The target is a DUF4258 domain-containing protein from Pseudomonadota, and the sequence used may be a single domain of it. Its binding site runs along a short strand and takes in neighboring helices and loops. The binder is a nanobody, numbered sequentially along its chain. All structures and binding outcomes here come from computation, not experiment.

Target: MGQASISRIRDCIRSLNYAVSLHAAEGLDDDNLTIFDLESIILSGRIVERQRDHDWGERKYLIRGRTSDGREAEAAVKLGFDHITLVVITVYLV

Starting nanobody: QVQLVETGGGLVQPGGSLRLSCTASGFPVRYLIMTWYRQAPGKQRELVAVIIGIGGRTNYTDSVRGRFTISRDNTKNMVYLQMNSLKPEDTAVYYCNVPDDDSWGQGTQVTVSS

Modelled complex:
């Protein structure tokens, strides 16, 4: 399957090829998390779930990792239609 | 919540230029997917330009490619649409928005008259 790997997801973060959705931006604020925490969650994390949008084959990935100060958190992400940009859909503490 | 306000519209002759501004509050635009849409009378709203997240990659609908430039000032939390070589077909209300936001502002009217 032409799915994203955790290595590819991390590369998006390292290359600054990512964006935060409006919903994820609100999630960061709700939990008092910074953009650096978001990057830490993804760079330290592993894929714990894969979700499928039945209509168009869009893949969403749940990444479990740690904030900059070590708290456990999850981020839901997808690759955009360009297959280059990582879109962060949600972020929350576990 | 992110609040977006469009300004800078006006009346301009064909071949002229205009710069639209989108003032954002509530979240840094540098992390968001920011879009410009337009809606001409009697037509559906259409995507014009996008600037994507930290990397700031841009894309445009074919009819404006090479004439319009989306950009932003992350310190002022503003997004811009520079419109050059304007044509009567560019006449529309222009909107700044983020994907999946169902809340639309009033937009800013651009009129290109011969």
């Amino acid at each position: 399957m032409g799915q994203a790997s955790i290595s590819r997801i991390r590369d998006c973060i390292r290359s600054l090829n990512y964006a935060v959705s409006l919903h994820a931006a609100e999630g960061l604020d709700d939990d008092n998390l910074t953009i650096f925490d978001l990057e830490s969650i993804i760079l330290s994390g592993r894929i714990v779930e894969r979700q499928r949008d039945h209509d168009w084959g869009e893949r969403k990935y749940l990444i479990r990792g740690r904030t900059s100060d070590g708290r456990e958190a999850e981020a839901a992400v997808k690759l955009g239609f360009d297959h280059i940009t990582l879109v962060v859909i949600t972020v929350y503490l576990v | 919540q992110v609040q977006l306000v469009e300004t800078g519209g006006g009346l301009v002759q064909p071949g002229g230029s205009l710069r639209l501004s989108c003032t954002a509050s509530g979240f840094p635009v540098r992390y968001l997917i920011m879009t410009w849409y337009r809606q001409a009378p009697g037509k559906q709203r259409e995507l014009v330009a996008v600037i994507i997240g930290i990397g700031g990659r841009t894309n445009y609908t074919d009819s404006v490619r090479g004439r319009f430039t989306i950009s932003r000032d992350n310190t002022k939390n503003m997004v811009y649409l520079q419109m050059n070589s304007l044509k009567p077909e560019d006449t529309a209300v222009y909107y700044c928005n983020v994907p999946d936001d169902d809340s639309w502002g009033q937009g800013t009217q651009v009129t290109v008259s011969s």

At the outset, the binder's Y31 and I54 form backbone hydrogen bonds with target V20 and Y18, respectively. Binder F27 rests on target V20 and A25, V98 and D101 meet target L22, and R57 forms a salt bridge with target D82. This design is the current lead, against which each variant is compared until one replaces it.

With Y to F at position 31 and I to P at position 52, predicted binding weakens sharply. Y31 in CDR1 lies against target V20 and I35, and I52 in CDR2 against target T85, but the variant has no reliable modeled pose. Losing the hydroxyl or constraining the backbone with proline could be responsible. Neither mutation is kept.

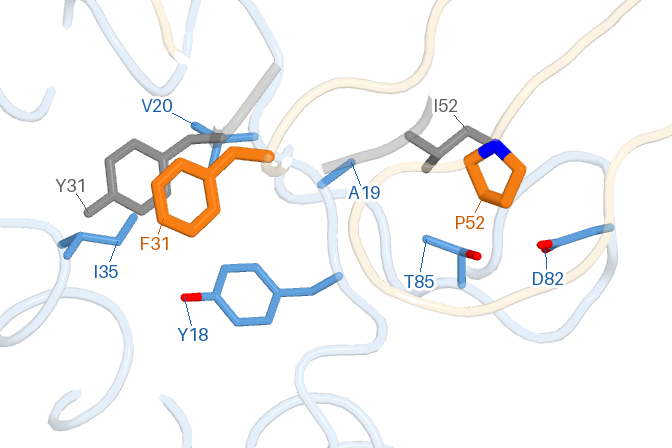
Y to F at position 31 and I to P at position 52 near target V20, I35 and T85, with old side chains gray, new ones orange and target residues blue. These views use one predicted model apiece and draw its polar contacts as dashes; the text goes by what most predictions agree on, which may be fewer bonds.

What is modeled next is V to L at position 98 with D to N at position 101, and the pair appears to enhance binding. Both CDR3 positions still contact target L22. Binder D100 now touches target S21 and hydrogen bonds to the L22 backbone, while binder I54 reaches target I35. CDR3 may sit better, though neither mutation can be credited alone. This becomes the current lead.

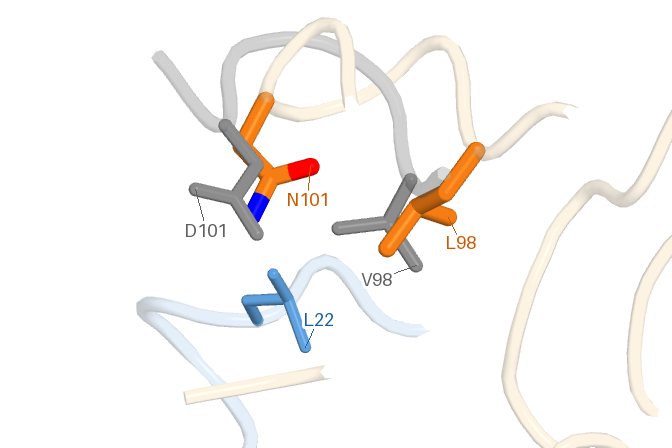
V to L at position 98 and D to N at position 101, beside target L22.

Provided N to S at position 101 is present, the binder's hold is predicted to tighten greatly. Serine only grazes target L22, where asparagine pressed against it. Binder F27 shifts from L22 onto target V20, L28 and I35, while binder L32 leaves L22 and I54 leaves I35. The smaller residue may let F27 settle into that hydrophobic patch. The mutation joins the current lead.

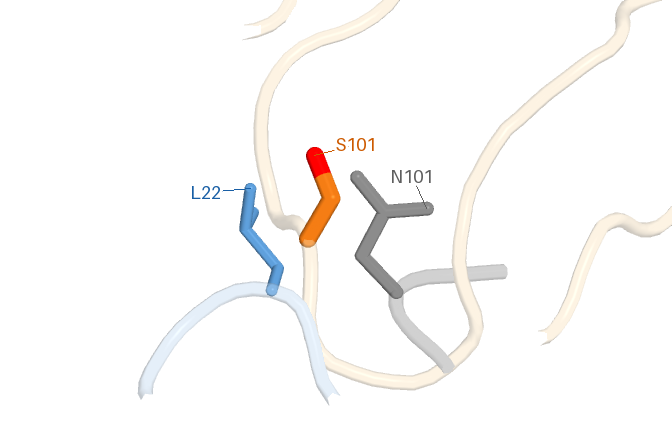
N to S at position 101, beside target L22.

When you put F to L at position 27 and G to S at position 55 into the binder, predicted affinity falls steeply. Leucine keeps target V20 and A25 but misses L28 and I35, and serine in CDR2 only brushes target L16, N17 and T85. Binder I52 gains target F81, while R57 loses target I84. The shrunken hydrophobic contact is a plausible cause, though not an isolated one. Both mutations are dropped.

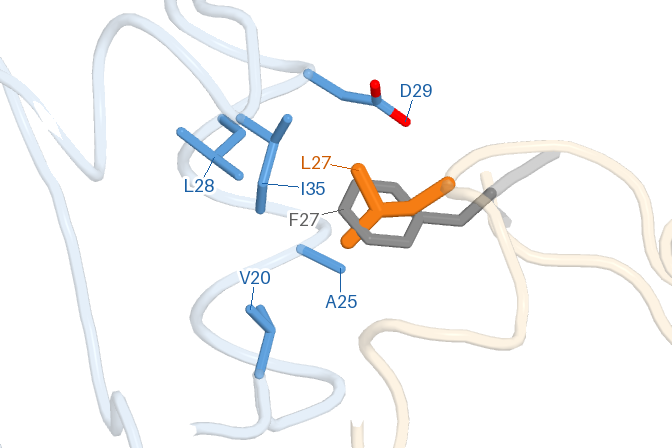
F to L at position 27, with target V20, A25, L28 and I35.

For the variant with D to W at position 100, we'd expect binding far weaker than the current lead's. Aspartate hydrogen bonds to the backbone of target L22 and H23, at the start of a helix, where a carboxylate suits exposed amide groups. Tryptophan touches target S21 and V87 but forfeits those bonds, which likely explains the loss. D100 stays.

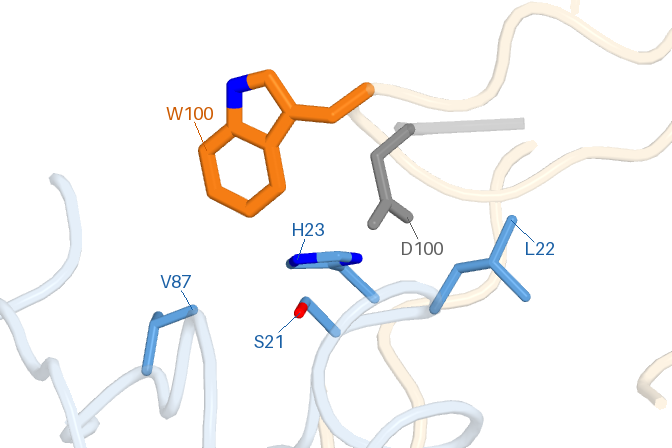
D to W at position 100, with target S21, L22, H23 and V87.

With L to W at position 98, modeled binding weakens greatly. Both side chains contact target L22, so the contacts do not explain the drop, although the indole may be too bulky here. L98 is retained.

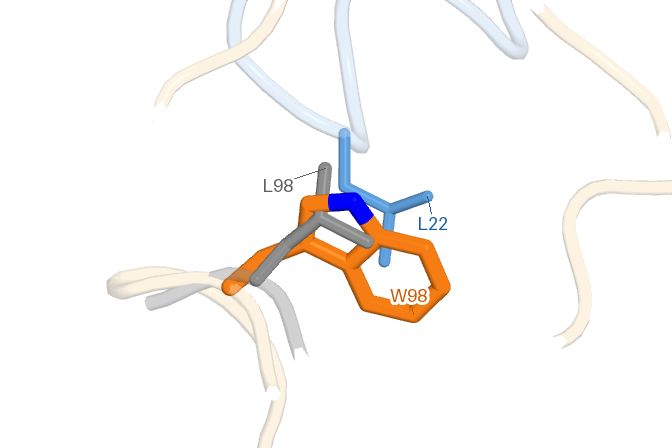
L to W at position 98, beside target L22.

The mutation modeled in this case is I to W at position 54, and it appears to impair binding. Isoleucine in CDR2 lies against target L16 and Y18 and makes a backbone hydrogen bond with Y18. Tryptophan keeps only L16, suggesting that its bulk pushes the loop off the strand. I54 remains.

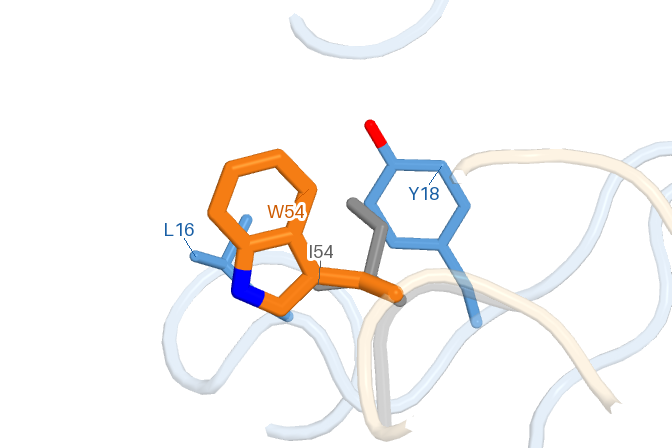
I to W at position 54, with target L16 and Y18.

If Y to K at position 31 is present, the binder's predicted hold loosens drastically. Tyrosine covers target Y18, V20 and I35, whereas the lysine variant cannot be placed with confidence. A flexible, charged chain is probably a poor substitute for a ring on this greasy surface. The mutation is discarded.

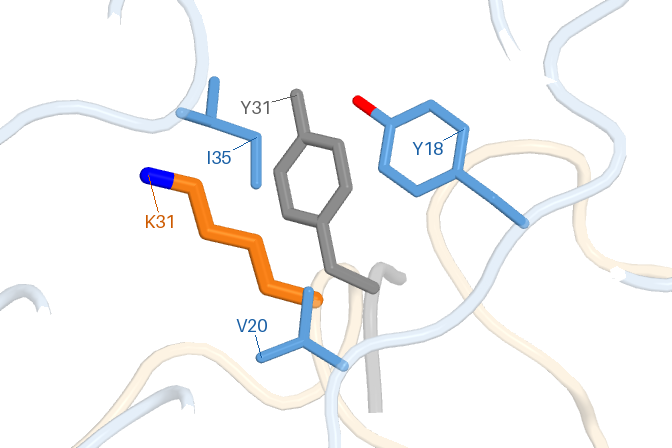
Y to K at position 31, with target Y18, V20 and I35.

Put I to Q at position 52 and S to T at position 101 into the binder, and computed affinity falls a long way. Glutamine keeps target T85, adds F81 and hydrogen bonds to D82, while threonine, like serine, scarcely meets target L22. These contacts do not account for the result. Burying a polar amide or crowding position 101 might, and neither mutation is carried forward.

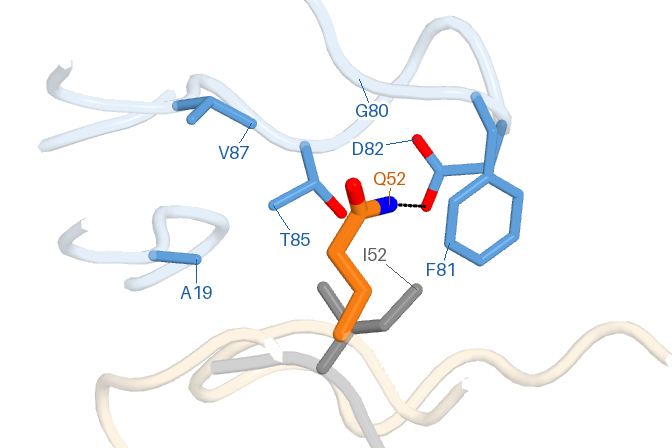
I to Q at position 52, with target F81, D82 and T85.

For the variant with F to L at position 27 and D to N at position 100, we'd expect much weaker binding than the current lead's. No dependable pose emerges. The mutations remove both the ring lying on the target's hydrophobic patch and the charge facing the backbone of target L22 and H23, so either could matter. The current lead stands.

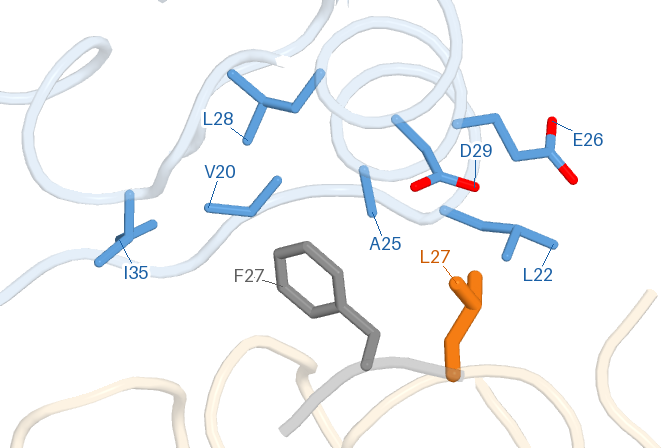
F to L at position 27, with target V20, A25, L28 and I35.

With D to S at position 100, predicted binding weakens markedly. The aspartate's bonds to target L22 and H23 vanish, and serine makes no persistent contact. Since both a small and a large replacement fare badly, the carboxylate itself seems to matter. D100 is kept.

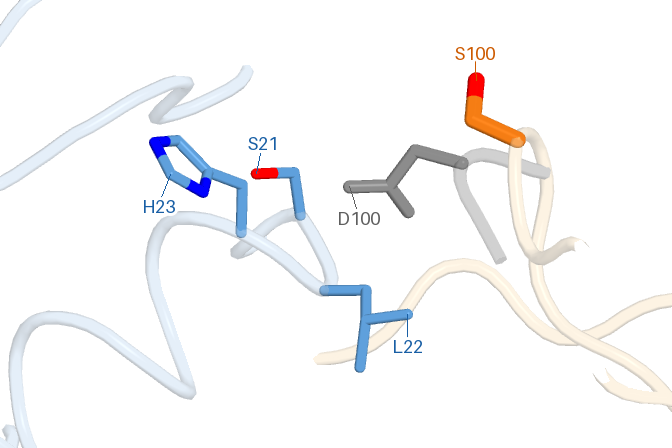
D to S at position 100, with target S21, L22 and H23.

Here we model Y to S at position 31 with L to F at position 98, and they appear to impair binding severely. Serine preserves the backbone bond to target V20 and the contact with I35, but no longer covers Y18 or V20. Binder F27 also loses V20, and phenylalanine at 98 still meets target L22. Lost packing at 31 and extra bulk at 98 are both plausible causes. Neither mutation is adopted.

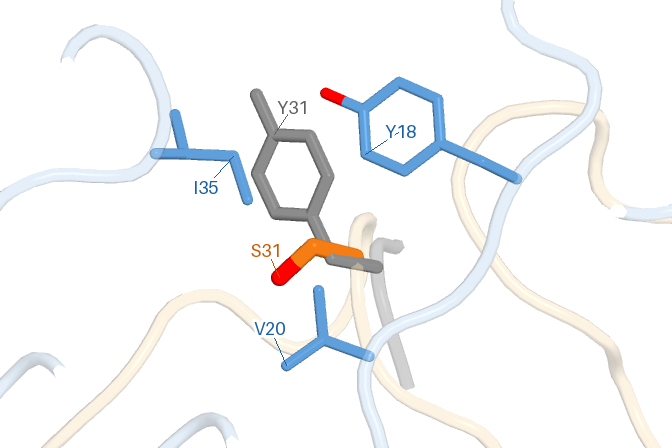
Y to S at position 31, with target Y18, V20 and I35.

Provided G to N at position 53 and I to G at position 54 are present, the hold is expected to loosen greatly. Asparagine leans on target Y18, which G53 only skimmed. Glycine at 54, however, gives up its backbone bond and packing with Y18 and hardly reaches L16, and binder Y31 loses packing on target V20. CDR2 probably sits less well on the strand, though the two effects cannot be separated. Both are dropped.

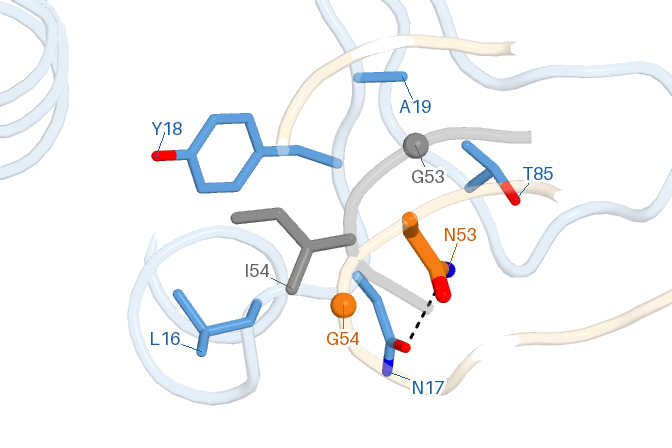
G to N at position 53 and I to G at position 54, with target L16, Y18 and A19.

When you put I to L at position 52 into the binder, predicted affinity holds about level. Leucine keeps target T85 and adds F81, which binder V50 and N59 also reach, and binder I33 gains a backbone bond with target V20. The similar aliphatic side chain seems tolerated, but the extra contacts bring no clear benefit. I52 stays.

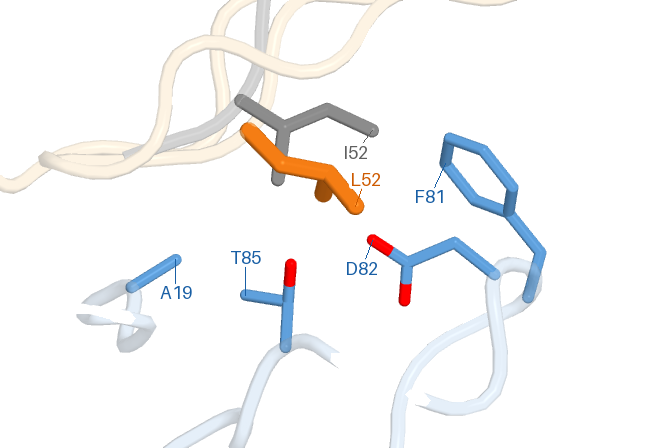
I to L at position 52, with target F81 and T85.

For the variant with G to R at position 55, we'd expect stronger binding than the current lead's. Glycine makes only glancing contact with target L16 and N17. Arginine lies along N17 and hydrogen bonds to the backbone of target S15, so its length and donor groups probably suit this polar helix end. This becomes the current lead.

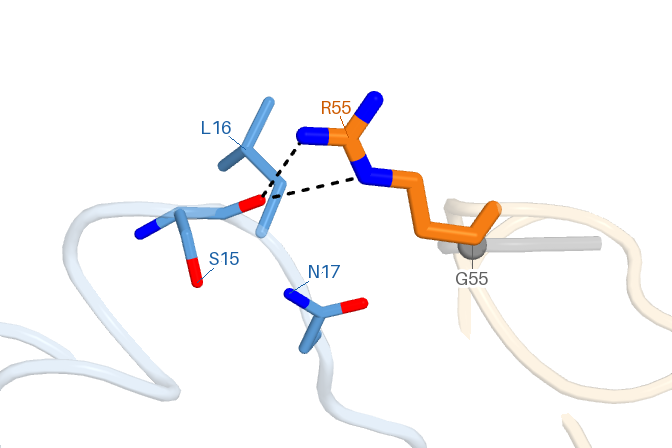
G to R at position 55, with target S15, L16 and N17.

With L to F at position 32, modeled binding weakens substantially. Leucine in CDR1 contacts target V20, and phenylalanine extends to S21, L22 and A25 as well. Binder F27, however, loses target V20, A25 and L28, suggesting that the new ring displaces it. L32 is retained.

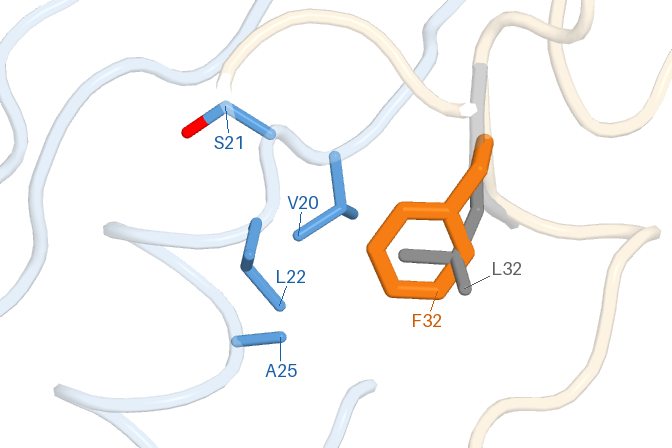
L to F at position 32, with target V20, S21, L22 and A25.

The best design overall carries R55, L98 and S101. Its modeled interface is confident, and it is predicted to bind far better than the starting nanobody.

Final nanobody: QVQLVETGGGLVQPGGSLRLSCTASGFPVRYLIMTWYRQAPGKQRELVAVIIGIRGRTNYTDSVRGRFTISRDNTKNMVYLQMNSLKPEDTAVYYCNLPDSDSWGQGTQVTVSS

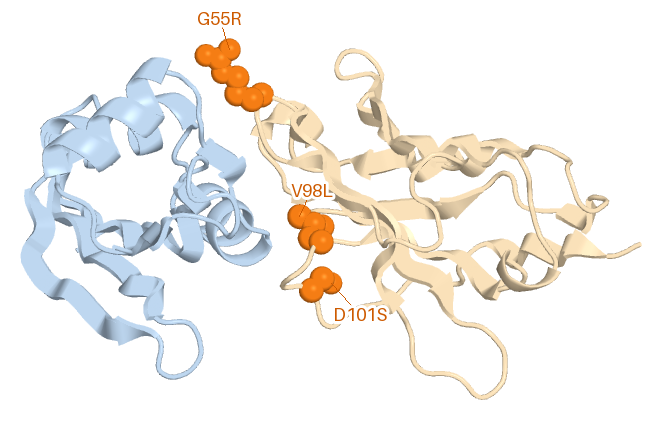
The final complex, with the target pale blue, the binder pale orange and side chains that differ from the start shown as orange spheres.

Against this target, the predictions favor a binder that combines hydrophobic packing with hydrogen bonds to the target's backbone. In CDR1, they favor aromatic F27 and Y31 over target Y18, V20, A25, L28 and I35, with a modest L32 beside them. In CDR2, they favor isoleucine or leucine at 52, I54 against target L16 and Y18, and a long donor, R55, reaching target S15. The R57 salt bridge to target D82 is present in the final design but untested. In CDR3, they favor D100 facing the backbone of target L22 and H23, aliphatic L98 on L22, and a small serine at 101.

The predictions disfavor large rings at binder positions 32, 54 and 98, lysine at 31, and replacing the aspartate at 100. They also give little reason to chase extra contacts, particularly ones that unseat F27 or cost a backbone hydrogen bond.